# Variants of a minibinder against a DUF6841 domain-containing protein

The starting design is a 73-residue minibinder that rests two helices and their connecting loop against its target, a DUF6841 domain-containing protein.

Target sequence: MTHTDLAAVANEAQAWFDSYVETFIGLAAKGSTDPAPLLSYFSVPISMTTGTAHTVLTSAEALSQGLAQELRELRDADYGGSKALDPVVRALNERAAHIEVTWVRQDSQGREFQRVRVLYLAARTDTGWRTVASVILAG

Starting design: NPEFRRIRRKNARKMQASIDRFLRDAAEQGADVSDADKAAVATFIEQQFESRLDFALRKYADENGLSVDDDLQ

The binder's first helix follows a target helix, with Ser18, Arg21, Phe22, Asp25 and Gln29 facing target Gln65, Gln69, Arg72 and Glu73. Its second helix spans helical and strand surfaces, from Asp37 beside target Thr58 and Ser59 to Phe55 against target Glu112, Phe113 and Gln114.

The structures and binding effects described here, however plausible, are computed rather than measured. Each variant is made from and compared with the parent, the best design up to that point.

## 1. I45V

Binding after I45V is predicted to be weaker. In the binder's second helix, isoleucine and valine both touch target Gln69, so the contacts do not explain the loss, although the smaller valine may fill the space less well. Ile45 stays.

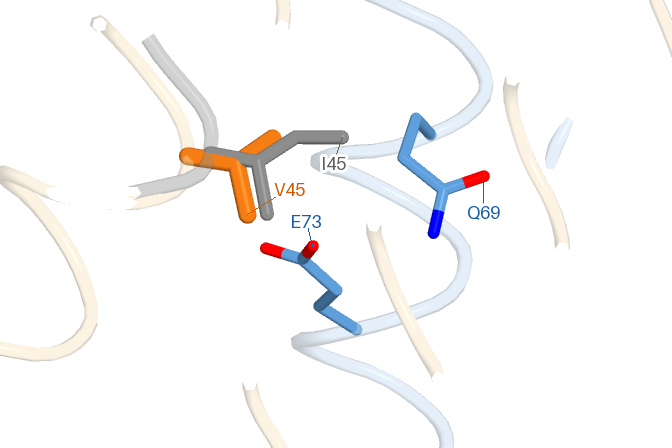
I45V near target Gln69 and Glu73, with the old side chain in gray, the new one in orange and target residues in blue. These views use one predicted model apiece and draw its polar contacts as dashes; the discussion ignores those that don't recur across predictions.

## 2. F44N

The predicted effect of F44N on binding is favorable. Phe44, in the second helix, lies against target Met48 and Glu70. Asparagine keeps the Met48 contact, leaves Glu70 and hydrogen-bonds to target Thr55, while binder Ala40 loses touch with target Leu57. An amide probably suits this partly polar patch better than an aromatic ring does. F44N is carried forward.

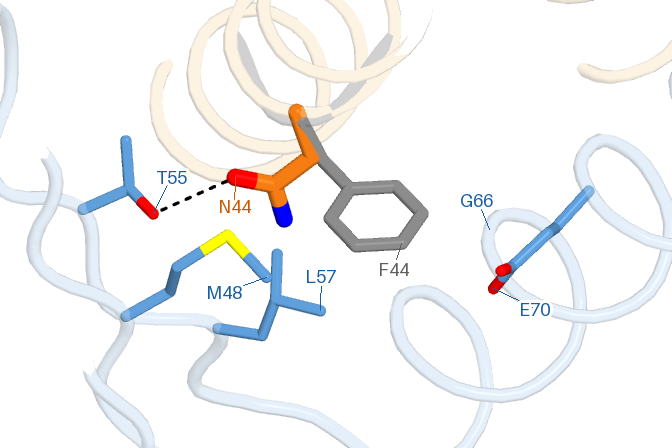
F44N among target Met48, Thr55, Leu57, Gly66 and Glu70.

## 3. V33L+I45W

Predicted affinity for V33L+I45W is severely compromised. In the parent, loop residue Val33 sits against target Glu61 and Ala62, and binder Ile45 meets target Gln69. The variant cannot be placed reliably on the target, so its contacts are unknown. Added bulk may crowd the interface, but neither mutation can be blamed individually. Both are dropped.

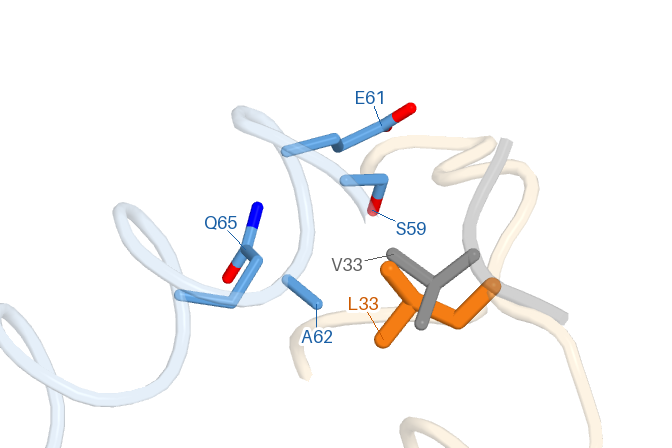
V33L beside target Ser59, Glu61, Ala62 and Gln65.

## 4. R21E

With R21E in the binder, modelled binding improves. Arg21, in the first helix, forms a salt bridge with target Asp76 but presses against the similarly charged target Arg72. Glutamate pairs with Arg72 and hydrogen-bonds to target Gln69. These gains and the relief of repulsion apparently outweigh the cost of placing an acid near target Glu73 and Asp76. R21E joins the parent.

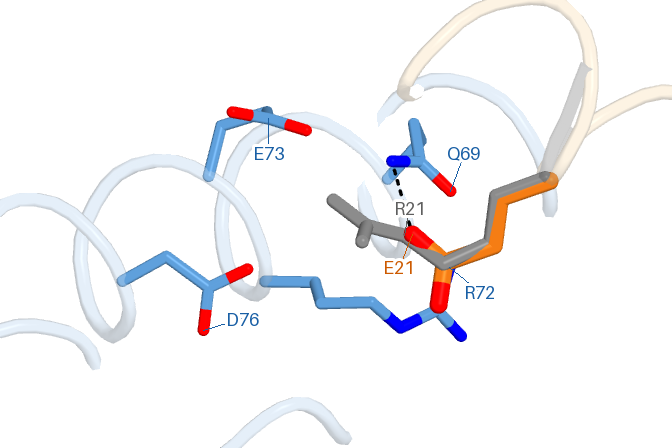
R21E with target Gln69, Arg72, Glu73 and Asp76.

## 5. D37P

D37P is predicted to weaken binding to the target greatly. Asp37, early in the second helix, hydrogen-bonds to the side chains and backbone of target Thr58 and Ser59 and nestles against Leu57 and Ala62. Proline hardly reaches these residues. Binder Val33, Ala40 and Val41 also lose contact with target Ala62, Thr55 and Leu57, respectively, suggesting that the carboxylate anchors this end of the helix. Asp37 is retained.

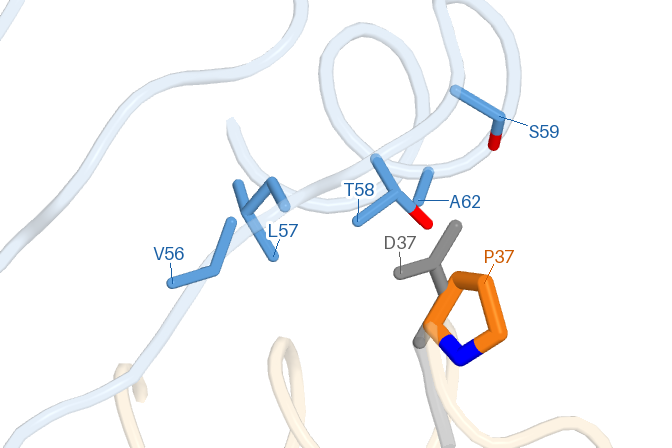
D37P beside target Val56, Leu57, Thr58, Ser59 and Ala62.

## 6. D25E+A26V

Compared with the parent, D25E+A26V is expected to bind better. Both positions lie in the first helix. Glu25 leans on target Arg72 without the salt bridge that Asp25 makes, and binder Glu21 loses its own bridge to that arginine. Val26 settles against target Gln65, which alanine only grazes. Binder Ala31 also gains contact with Gln65, and binder Gln47 with target Ala53. Closer packing may outweigh the lost ion pairs, though neither mutation is tested alone. Both are carried forward.

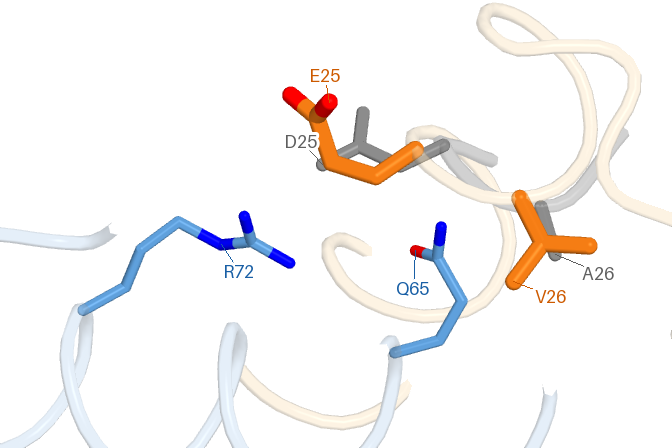
D25E+A26V facing target Gln65 and Arg72.

## 7. K59R

Binding after K59R is predicted to be about the same. Lys59, late in the second helix, scarcely meets target Glu112. Arginine hydrogen-bonds to that residue's backbone and lies along target Arg111, which gains a salt bridge with binder Glu63. Repulsion between the arginines may cancel these additions. The parent keeps Lys59.

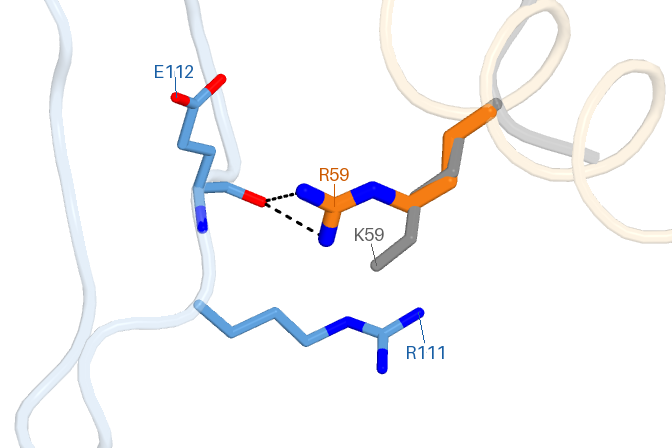
K59R near target Arg111 and Glu112.

## 8. E25R+R52V

The computed effect of E25R+R52V on binding is detrimental. Arg25 brings positive charge from the first helix up against target Arg72. In the second helix, Val52 still touches target Gln114 but lacks Arg52's hydrogen bond to it and salt bridge to target Glu73. Binder Asn44 also loses its bond to target Thr55, and binder Gln47 parts from target Met48 and Ala53. Removing a like charge near target Arg105 and restoring binder Glu21's bridge to Arg72 evidently do not compensate. Either mutation could be responsible, and neither is kept.

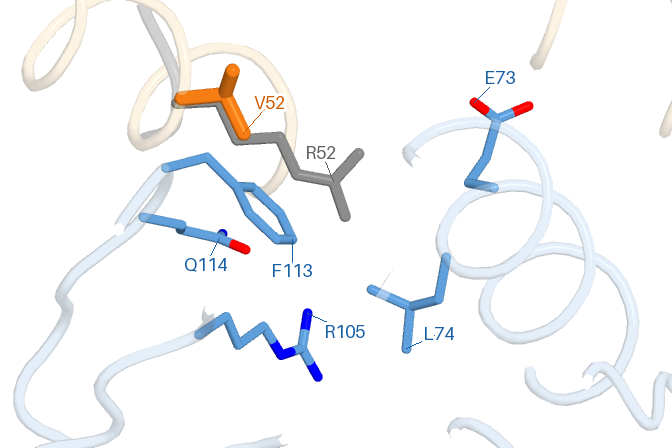
R52V among target Glu73, Leu74, Arg105, Phe113 and Gln114.

## 9. S18R

Predicted affinity for S18R is reduced. Ser18, in the first helix, hydrogen-bonds to target Gln69 and Glu73. Arginine gives up these bonds, stretching across target Gln69, Arg72 and Glu73 to pair with Asp76. Its binder neighbors rearrange: Glu21 and Glu25 both form salt bridges with Arg72, and Glu25 replaces Glu21 in bonding to Gln69. The new ion pairs seem a poor substitute for the compact, hydrogen-bonded fit of serine, which stays.

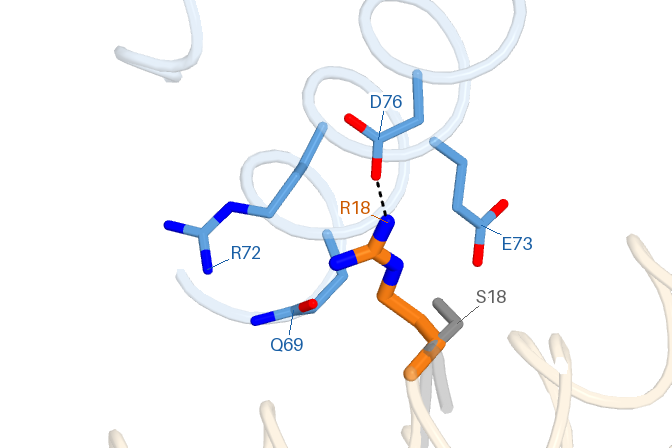
S18R with target Gln69, Arg72, Glu73 and Asp76.

## 10. S18H

With S18H in the binder, modelled binding holds about steady. Histidine preserves serine's hydrogen bond to target Gln69, still touches target Glu73, and bonds to target Asp76 in its place. Binder Ile45 gains contact with Gln69, while binder Arg52 loses its salt bridge to Glu73 and hydrogen bond to target Gln114. Keeping the Gln69 bond may be why histidine is tolerated better than arginine. The parent is unchanged.

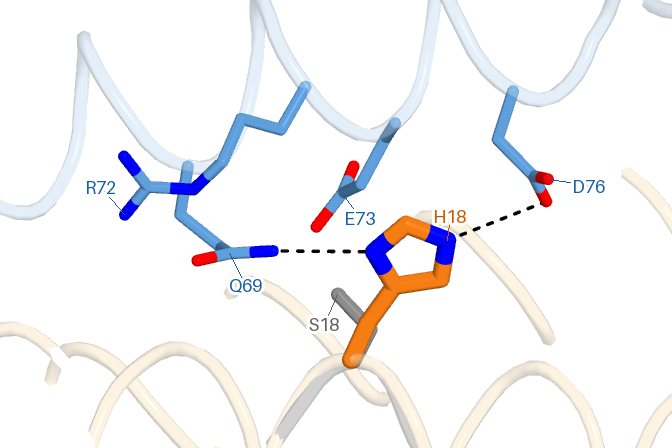
S18H beside target Gln69, Arg72, Glu73 and Asp76.

## 11. E25N

E25N is predicted to leave binding much as it is. Binder Glu25 rests on target Arg72, whereas the shorter, neutral asparagine only skims target Gln65, Gln69 and Arg72. Neither the charge nor the contact at this position appears essential. The mutation is not adopted.

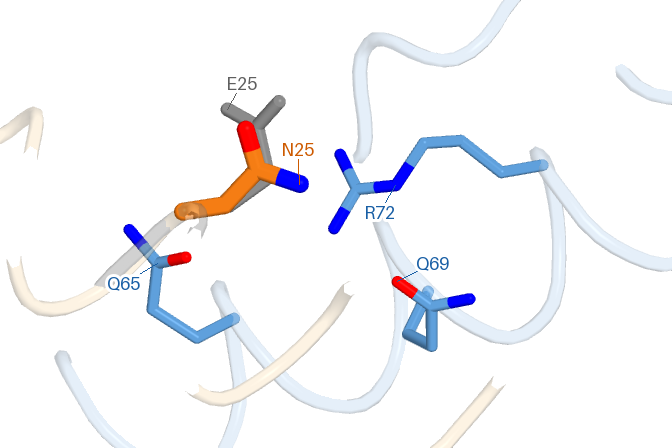
E25N near target Gln65, Gln69 and Arg72.

## 12. D32R

Against the parent, D32R is roughly equivalent in predicted binding. Aspartate and arginine at this binder loop position both lie at the fringe of target Ser59 and Glu61, probably too loosely engaged for a charge reversal to matter. Asp32 remains.

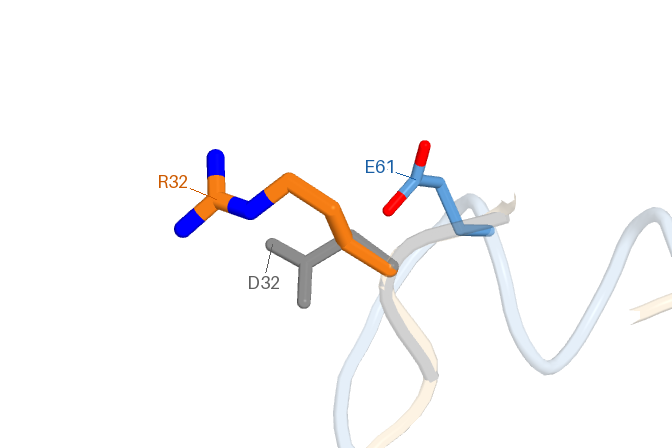
D32R near target Glu61.

## 13. Q48H+K59H

Binding after Q48H+K59H is expected to be about the same. In the second helix, Gln48 hydrogen-bonds to target Arg105 and Gln114. His48 instead lies against target Glu70 and Glu73, bonding to Glu73 and, through backbone, to Gln114. His59 makes no lasting contact, where lysine only brushes target Glu112. Binder Gln47 exchanges its bonds to target Thr50 and Thr52 and its contact with Ala53 for contact with Ile136, while binder Arg52 gains a bond to the Glu73 backbone. Gains and losses may balance, and neither mutation is kept.

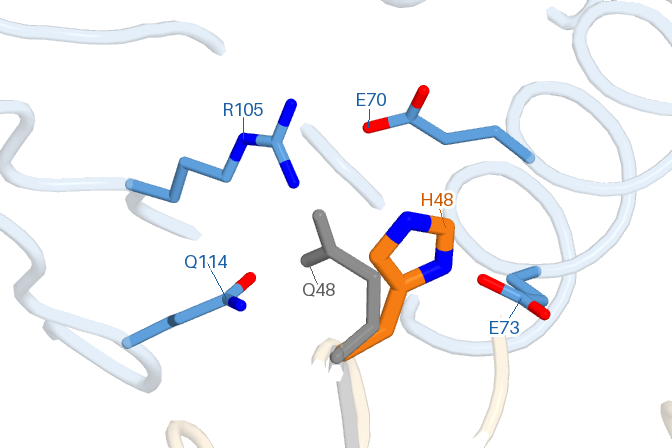
Q48H among target Glu70, Glu73, Arg105 and Gln114.

## 14. N44Q

The predicted effect of N44Q on binding is essentially neutral. The longer amide in the second helix preserves the contact with target Met48 and the hydrogen bond to target Thr55. It also fits against Thr55 and target Leu57, to no evident benefit, suggesting that either amide serves. Asn44 stays.

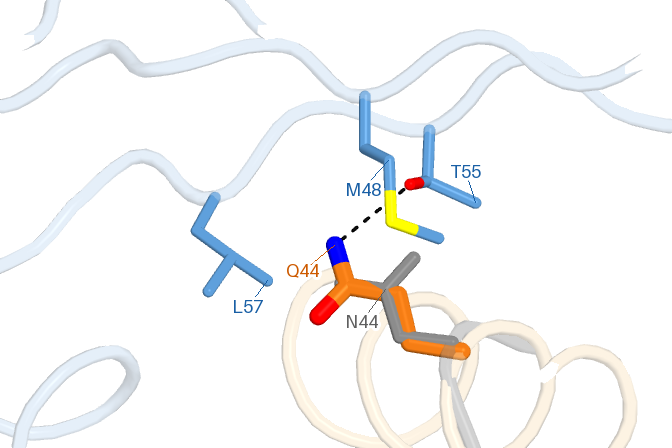
N44Q with target Met48, Thr55 and Leu57.

## 15. Q47T

Computed affinity for Q47T is largely unaltered. Gln47, in the second helix, touches target Met48, Thr50 and Ala53 and hydrogen-bonds to Thr50 and Thr52. Threonine merely rests against Thr50. The contacts do not explain why this loss costs so little. The parent keeps Gln47.

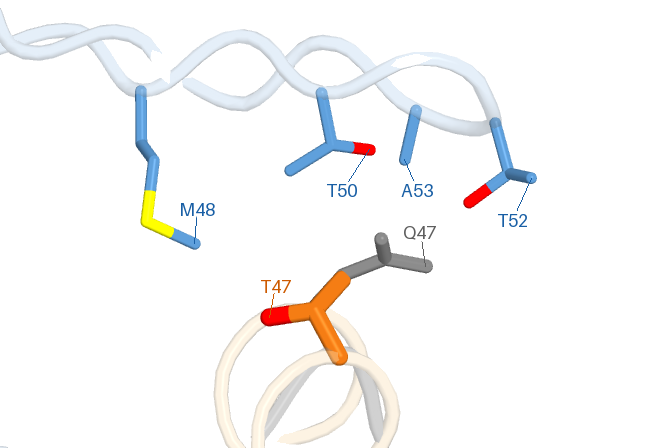
Q47T beside target Met48, Thr50, Thr52 and Ala53.

## 16. E25Q

With E25Q in the binder, predicted binding stays roughly level. Glutamine lies against target Arg72 as glutamate does, although binder Glu21 loses its hydrogen bond to target Gln69. As with E25N, the negative charge at this first-helix position seems dispensable. Glu25 remains.

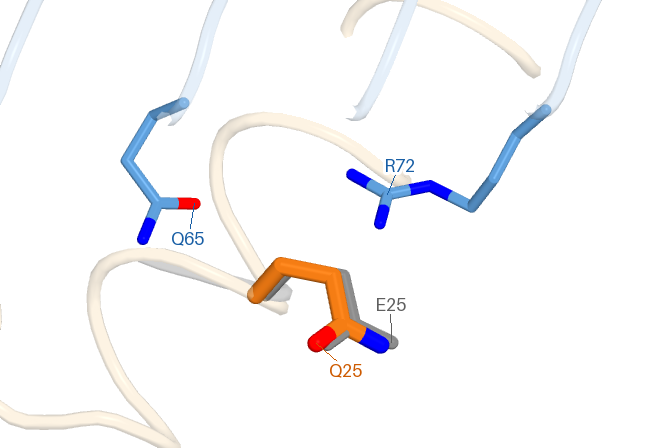
E25Q facing target Gln65 and Arg72.

## 17. D32E

D32E is expected to leave binding essentially as it is. Like aspartate, the longer glutamate in the binder loop makes only marginal contact with target Ser59 and Glu61, consistent with a peripheral position. The parent is retained.

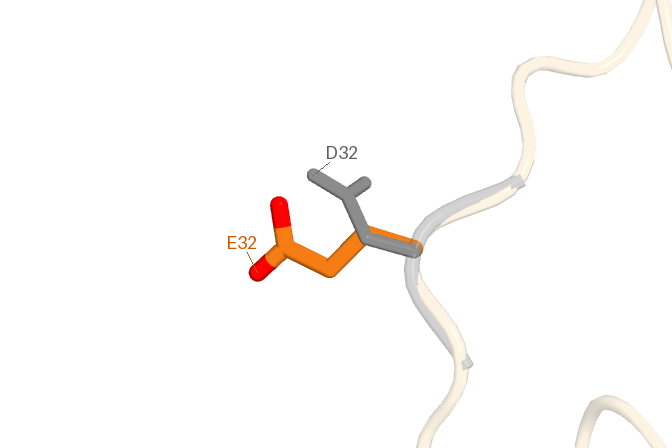
D32E, with no target residue close enough to be drawn.

## The final design and what the target favors

The best design carries R21E+D25E+A26V+F44N. It is predicted to bind far better than the starting design, and its interface is modelled with confidence.

Final design: NPEFRRIRRKNARKMQASIDEFLREVAEQGADVSDADKAAVATNIEQQFESRLDFALRKYADENGLSVDDDLQ

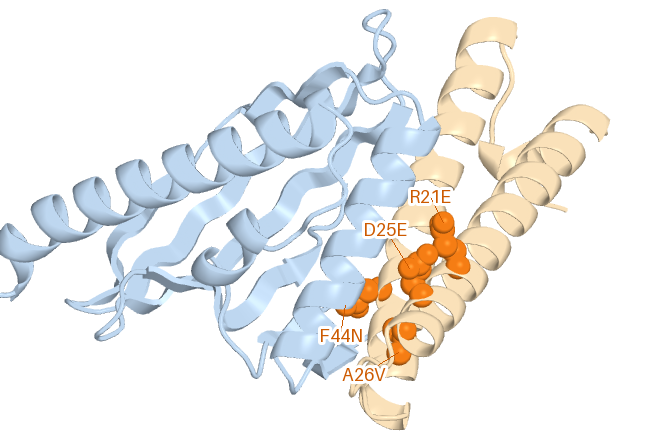
The whole final complex, with the target in pale blue, the binder in pale orange and side chains that differ from the start as orange spheres.

Along the binder's first helix, the predictions favor serine or histidine at position 18, hydrogen-bonded to target Gln69, and glutamate at position 21, near target Gln69 and Arg72. Arginine is disfavored at both. Val26 against target Gln65 belongs to a favorable pair of mutations, and with it in place, position 25 accepts glutamate, glutamine or asparagine.

Along the second helix, they favor Asp37 bonded to the target's Thr58–Ser59 loop, an amide over phenylalanine at position 44 near target Thr55, and isoleucine over valine at position 45. Binder Gln48, Ser51, Arg52 and Phe55 gather around target Gln114, though none is tested alone. Binder positions 32, 47 and 59 tolerate the substitutions tried.

The predictions argue most strongly against proline at position 37 and the combined enlargement of positions 33 and 45. They also disfavor placing Arg25 beside target Arg72 while removing binder Arg52. Overall, they favor polar side chains that hydrogen-bond closely to this surface, supported by modest hydrophobic packing; added salt bridges alone do not ensure better predicted binding.